Interface edits in a nanobody designed against a bacterial DUF1844 protein

The target was a bacterial DUF1844 domain-containing protein: MAEETPKQQAQATVYELILYAFNLLTGYAWQAMGYVVNPATGKTEVNLEEAKIAIDCADFLAGKLGDHVEPEVRKEVERVLRDLKLNYVSRSAEASKEA

The starting nanobody, numbered sequentially along its chain, was: QVQLQESGGGLVAAGGSLRLSCAASGNLYRFLVLGWYRQAPGKERELVASIGLLGSTNYADSVKGRFTISRDNAKNTVYLAMASLKPEDTAVYYCAAMALPTPETARKGGLGYQYWGQGTQVTVSS

Folding the sequences together gives this model.
């Protein structure tokens, strides 16, 4: 069906905007858990409180996608969230032991 | 581990058409944005067209109405159909991808394009 695509431009829906916001928050969560250097300081900084906020917000946004996206998109979003949540739990357990 | 490989470039007369393809080594559902960039000698690399995960598209003003970006998720391939080619379209064309984040993708580019192909030459003769 996708022959020579005619001249067209499609605008982003709210669901695609949700995916952009999800990408921002989940990227920050990795930084706040210490896996990515802060580009402003050049240092790895850990802020587990902010990581949790970012993950919780990303999770809420993912919940709005529903059947408005293909199942394969939902699987990828869920994988990102699962990896973040597992790493958050691990980092939180280590911080509690050091305290 | 993402690899992008362009094909379909070559020499074409002005007014002609080409279709570029970019094959990805993984599934396209992991990429928030896929795009085509081009760089002519002595110029900065510029966006030609991009397509979002849910189908939104953007085009450079210089190619609107002549170029069309599309994606085939079953074949893990993104396309750039180029029509009414002009000598000014002569450049190396690069496929690029912005992935949903992992620690590796966040380190490589943060919120930018993390993956780039090797490029394919398009030459439009007058």
């Amino acid at each position: 069906m996708a022959e020579e695509t005619p001249k067209q431009q499609a605008q982003a829906t709210v669901y695609e905007l949700i995916l952009y916001a999800f990408n921002l928050l989940t990227g920050y969560a990795w930084q706040a858990m210490g896996y990515v250097v802060n580009p402003a300081t050049g240092k790895t900084e850990v802020n587990l409180e902010e990581a949790k906020i970012a993950i919780d917000c990303a999770d809420f946004l993912a919940g709005k996608l529903g059947d408005h996206v293909e199942p394969e998109v939902r699987k990828e979003v869920e994988r990102v969230l699962r990896d973040l949540k597992l790493n958050y739990v691990s980092r939180s357990a280590e911080a509690s032991k050091e305290a | 581990q993402v690899q992008l490989q362009e094909s379909g470039g070559g020499l074409v007369a002005a007014g002609g058409s080409l279709r570029l393809s970019c094959a990805a080594s993984g599934n396209l559902y992991r990429f928030l944005v896929l795009g085509w960039y081009r760089q002519a000698p002595g110029k900065e690399r510029e966006l030609v067209a991009s397509i979002g995960l849910l189908g939104s598209t953007n085009y450079a003003d210089s190619v609107k109405g002549r170029f069309t970006i599309s994606r085939d998720n079953a074949k893990n391939t993104v396309y750039l159909a180029m029509a009414s080619l002009k000598p000014e379209d002569t450049a190396v064309y690069y496929c690029a991808a912005m992935a949903l984040p992992t620690p590796e993708t966040a380190r490589k580019g943060g919120l930018g394009y993390q993956y780039w192909g090797q490029g394919t030459q398009v030459t439009v003769s007058s």

All structures and changes in binding described here came from prediction, not measurement.

The first candidate combined L53R in CDR2 with T102M in CDR3. Binder L53 lay against target V73 and hydrogen-bonded through its backbone to target E16, while T102 grazed target W30. Following these edits, the binder was predicted to bind far less tightly than the starting design, which remained the incumbent. No reliable bound arrangement emerged. A charge beside nonpolar V73 may have been costly, but neither edit was tested alone.

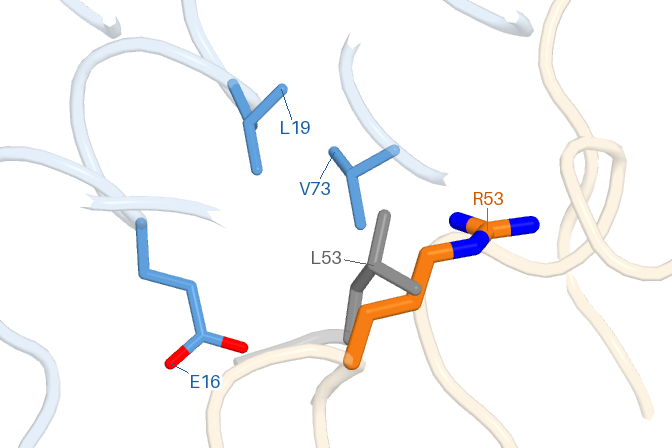
L53R is overlaid on the earlier design's pose, with the old side chain gray, the new one orange and target E16, L19 and V73 blue. Only one of the repeated predictions is pictured each time, with dashes for its possible hydrogen bonds; some don't hold up in repeat predictions, and the text doesn't count them.

The edit V33E replaced a CDR1 valine that rested against target Y20. The variant was predicted to bind better and became the incumbent. The glutamate kept that contact and added a hydrogen bond to Y20, probably because its carboxylate could pair with the tyrosine hydroxyl as valine could not.

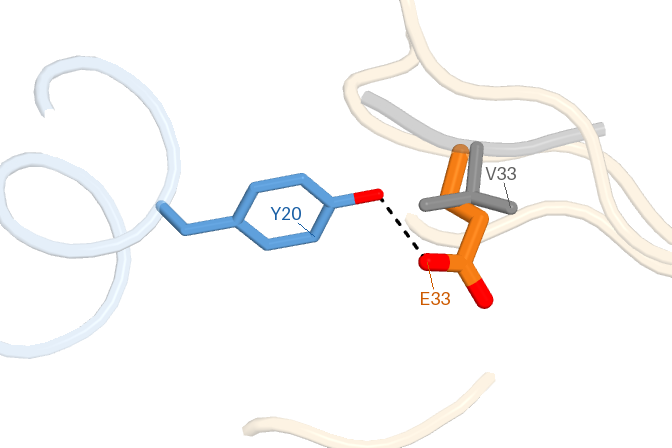
V33E is shown beside target Y20.

The next candidate carried Y29F and L32R in CDR1. Binder Y29 hydrogen-bonded to target E70 and lay along E70, E72 and V73, while L32 sat against target L19, Y20 and N23. With both edits included, the binder was expected to fall far short of the incumbent. It could not be placed on the target with confidence. Losing the tyrosine hydroxyl or bringing a charge to a largely nonpolar patch could each have contributed.

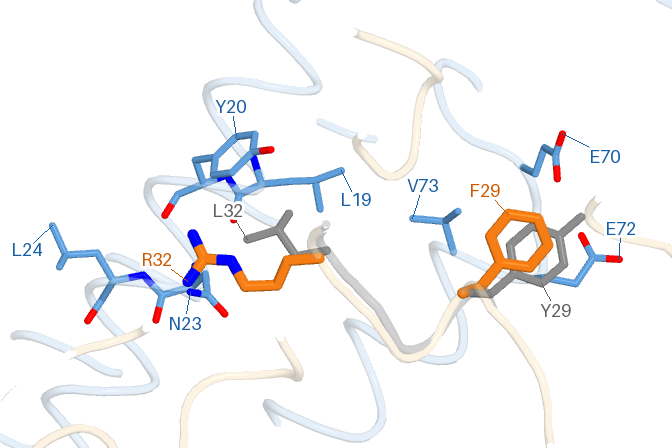
Y29F and L32R are overlaid on the earlier design's pose near target L19, Y20, N23, E70, E72 and V73.

In CDR2, L54Y enlarged a leucine that nestled among target Y15, E16, L19 and V69 and made a backbone hydrogen bond to E16. Following this edit, modelled binding was weaker. The tyrosine kept the backbone bond and gained a hydrogen bond to target E70, but no longer lay against Y15 or L19. The polar gain apparently did not repay the lost hydrophobic fit.

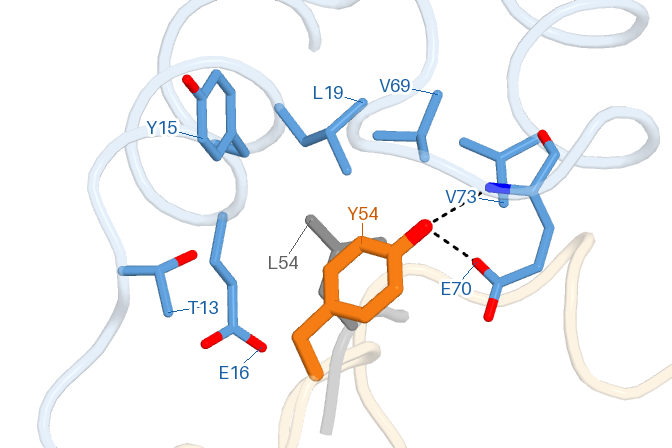
L54Y is shown among target Y15, E16, L19, V69 and E70.

Y29N and L53H together altered the tyrosine spanning target E70, E72 and V73 and the leucine beside target V73. This variant probably bound worse, according to the prediction. Binder N29 touched only E70, without a hydrogen bond, whereas H53 kept the leucine's contacts and reached target L19. Binder L54 lost its own contact with L19, and P101 its backbone bond to target W30. The shorter side chain at position 29 was a plausible but unisolated cause.

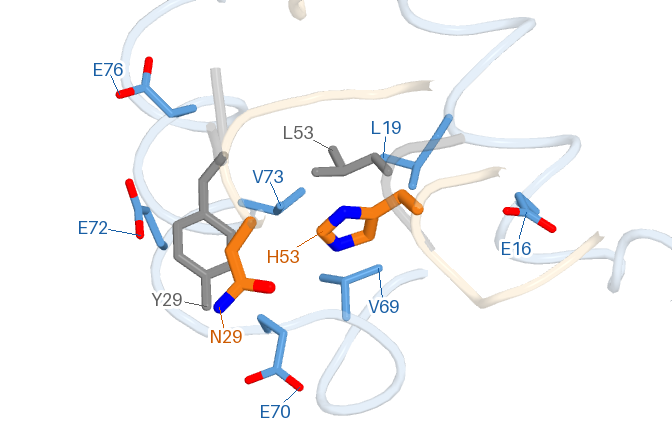
Y29N and L53H are shown with target E16, L19, E70, E72 and V73.

Another candidate paired L54F, at the leucine among target Y15, E16, L19 and V69, with L100Y, at a CDR3 leucine touching target E76. As long as both were included, the binder was expected to underperform the incumbent by a wide margin. The modelling gave no dependable complex. Either ring may have fitted poorly in place of leucine.

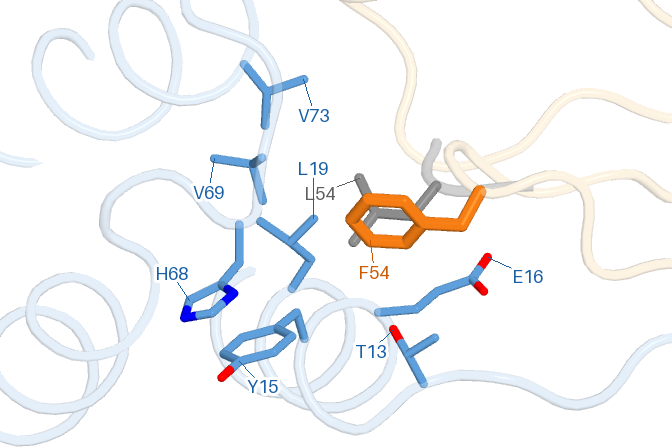
L54F is shown with target Y15, E16, L19, V69 and V73.

L32I reshaped the leucine against target L19, Y20 and N23, and the accompanying E33V removed the glutamate bonded to target Y20. Following these edits, the binder was predicted to bind less tightly. Binder I32 no longer reached L19, and V33 touched Y20 without a hydrogen bond. Both losses may have mattered, despite added CDR3 contacts with target F22 and W30.

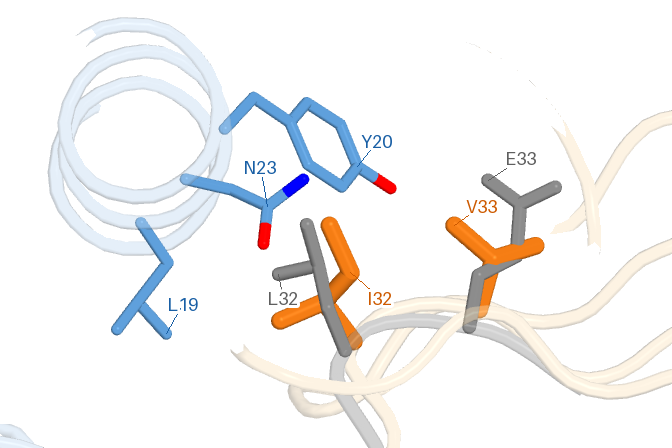
L32I and E33V are shown beside target L19, Y20 and N23.

In CDR3, M98I and P103R replaced a methionine that skimmed target N23 and a proline resting on target W30. The variant was computed to bind better, and both edits were carried forward. Binder I98 remained marginal, but R103 lay along target W30 and Y35 and hydrogen-bonded to target N87. Binder L53 also gained contact with target L19, and A106 with W30. Arginine can cover aromatic rings while reaching a polar partner, making it the likelier contributor, although the edits were not separated.

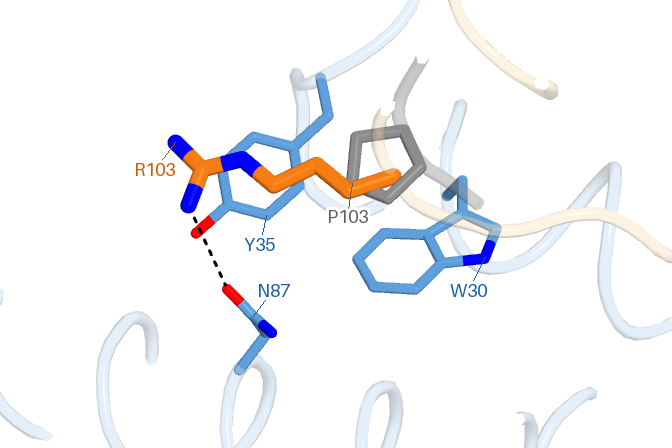
P103R is shown with target W30, Y35 and N87.

E33V was then made alone, at the glutamate that touched and hydrogen-bonded to target Y20. With this edit included, the binder was expected to underperform the incumbent. The valine scarcely reached Y20, supporting the inference that the hydrogen bond was useful.

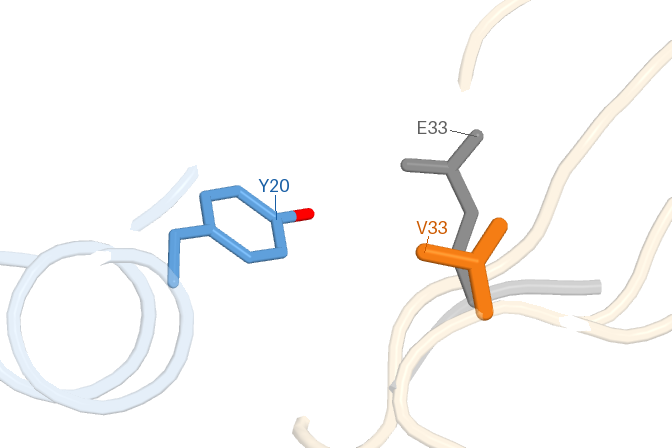
E33V is shown beside target Y20.

P101A and G112E both fell in CDR3. Binder P101 lay over target N23, T26 and G27 with a backbone hydrogen bond to W30, while G112 had no persistent target contact. Following these edits, the binder was predicted to bind more tightly and became the incumbent. Binder A101 kept the T26 contact and W30 bond and added a backbone bond to N23, plausibly because alanine has the amide hydrogen that proline lacks. Binder R30 also settled against target E76, though near the like-charged target R79. Binder E112 found no lasting partner, but an indirect contribution could not be excluded.

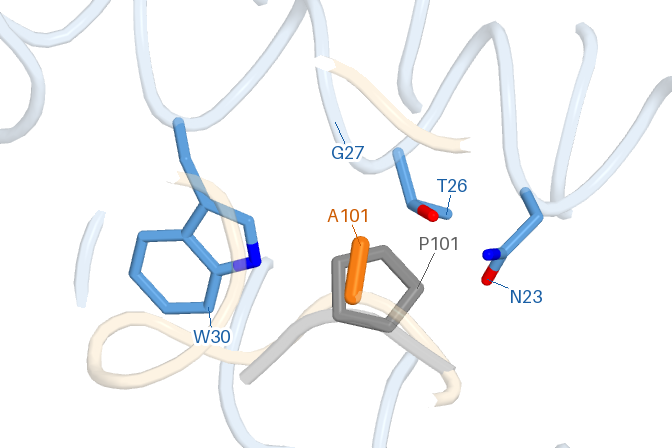
P101A is shown with target N23, T26, G27 and W30.

E33Y put an aromatic ring in place of the glutamate bonded to target Y20. The variant was modelled as a poorer binder. The new tyrosine only brushed Y20, and the binder also lost the contact of L32 with Y20, the backbone bond of L53 to target E16 and the contact of Y59 with target Q8. The bulky ring may have unsettled its neighbours as well as forfeiting the hydrogen bond.

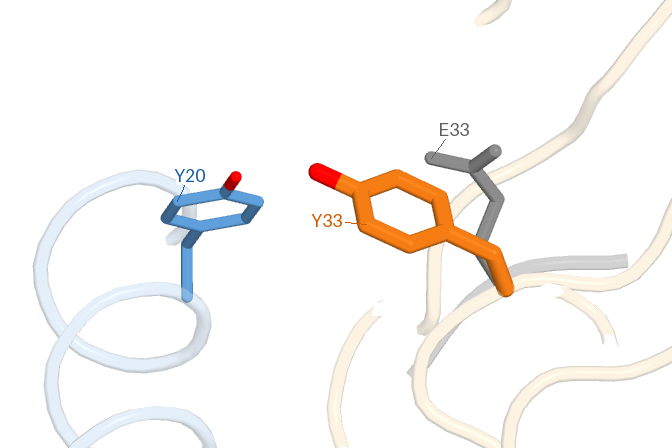
E33Y is shown beside target Y20.

L100A and T102S trimmed two CDR3 residues that made only glancing contacts, L100 with target N23, E76 and V80, and T102 with target W30 and V80. As long as both were included, the binder was expected to trail the incumbent badly. Neither smaller residue reached V80, and CDR2 lost contacts with target L19, V73 and Q8. Such light local contacts did not readily explain so large an effect, and a role in shaping the loop was possible.

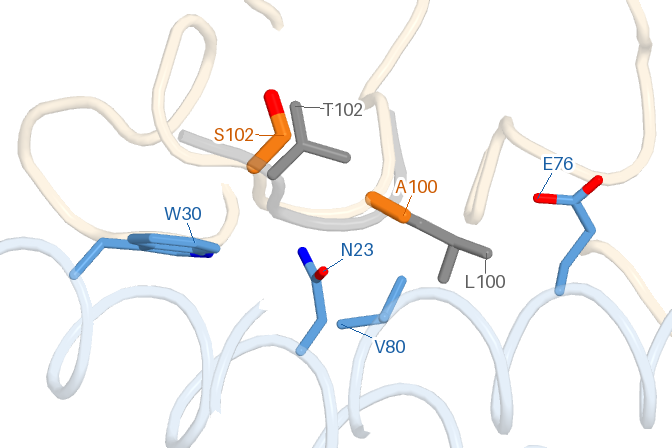
L100A and T102S are shown with target N23, W30, E76 and V80.

Y29I and L32F changed the tyrosine bonded to target E70 and the leucine against target L19, Y20 and N23. Following these edits, computed binding was far weaker. Binder I29 kept target E72 and V73 but lost E70, and F32 lost N23. The hydrogen bonds from binder N27 to target E76 and from binder E33 to target Y20 also disappeared, suggesting that the pair disturbed the seating of CDR1 as a whole.

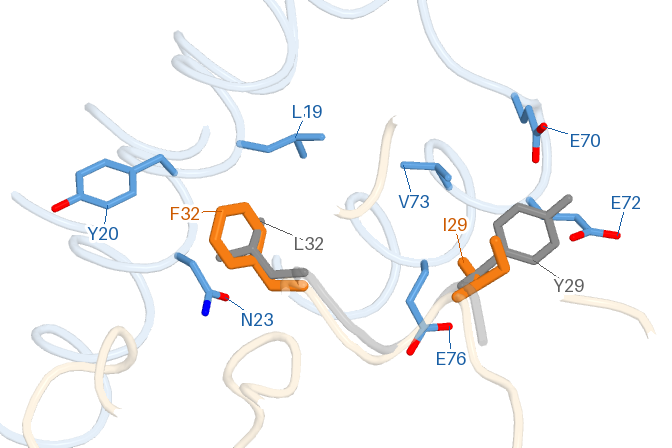
Y29I and L32F are shown with target L19, Y20, N23, E70, E72 and V73.

L100H alone replaced the leucine lightly touching target N23, E76 and V80. The variant was predicted to bind far worse, and no trustworthy complex was obtained. Together with the paired alanine and tyrosine edits, this suggested that the position needed leucine's size and nonpolar character, perhaps to support CDR3.

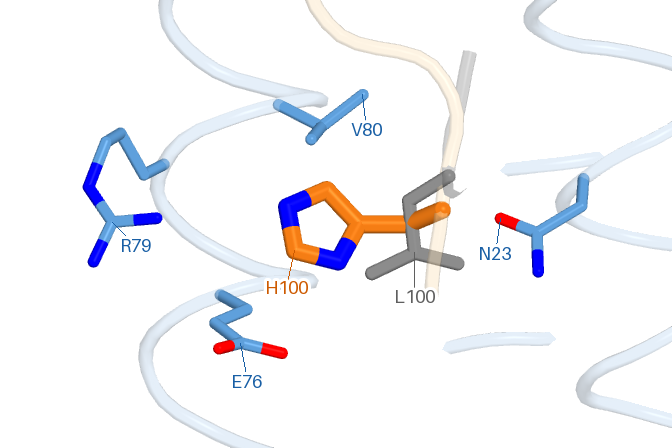
L100H is shown with target N23, E76, R79 and V80.

L53I moved the branch point of the leucine that lay against target L19 and V73 and bonded through its backbone to target E16. With this edit included, the binder was expected to track the incumbent closely, and leucine was retained. Isoleucine preserved those contacts, and binder G55 added a backbone bond to E16. The site appeared to accept either aliphatic shape.

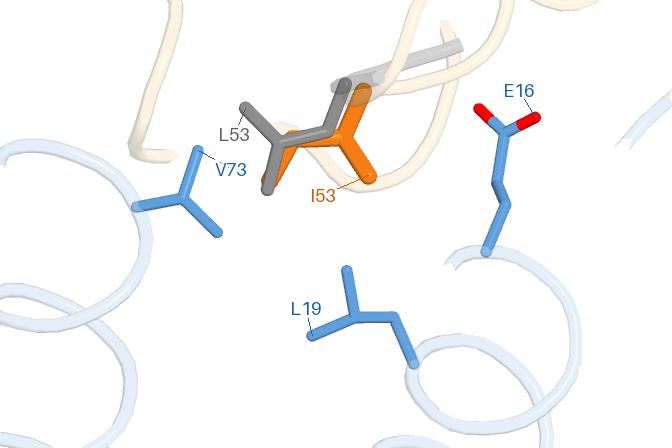
L53I is shown with target E16, L19 and V73.

G52S and G55L added side chains to two CDR2 glycines, G52 just touching target E16 and Y20, and G55 target A10 and E16. Following these edits, the binder was predicted to bind less tightly. Binder S52 hydrogen-bonded to E16 and L55 met target K7, but binder L53 and L54 both lost their backbone bonds to E16. One or both glycines probably allowed the loop to wrap closely around that glutamate.

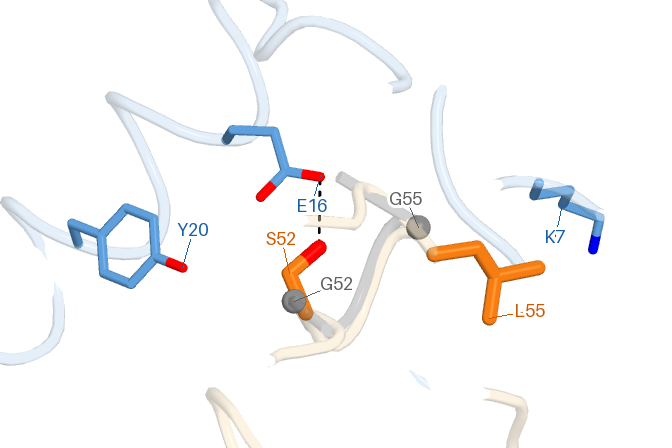
G52S and G55L are shown with target K7, E16 and Y20.

The best design carried V33E, M98I, P101A, P103R and G112E, had a confidently modelled interface and was predicted to bind far better than the starting nanobody. Its sequence was: QVQLQESGGGLVAAGGSLRLSCAASGNLYRFLELGWYRQAPGKERELVASIGLLGSTNYADSVKGRFTISRDNAKNTVYLAMASLKPEDTAVYYCAAIALATRETARKGGLEYQYWGQGTQVTVSS

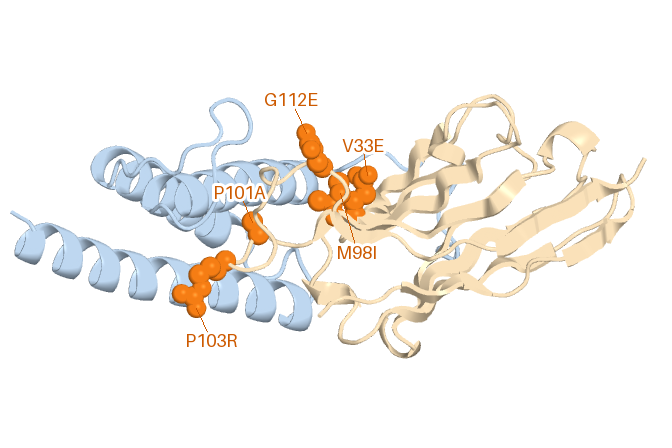
The whole final complex is shown with the target pale blue, the binder pale orange and the side chains that differ from the start as orange spheres.

Overall, the predictions favored aliphatic side chains at binder positions 32, 53 and 54, covering the helical surface around target Y15, L19, Y20 and V73. Leucine suited all three, and isoleucine served equally at 53. Around this patch they favored specific polar partners: binder Y29 for target E70, binder E33 for target Y20, and a CDR2 loop that kept its glycines and offered its backbone and S56 to target E16. In CDR3 they favored leucine at 100 and, on the evidence of paired edits, alanine at 101 for a backbone bond to target N23 and arginine at 103 for target W30, Y35 and N87. They disfavored valine or tyrosine at binder position 33, aromatic rings at 54 or 100 and, again only within pairs, arginine at 32 or 53 and replacements of Y29. A new hydrogen bond was not enough when it came at the expense of existing hydrophobic contacts or backbone bonds.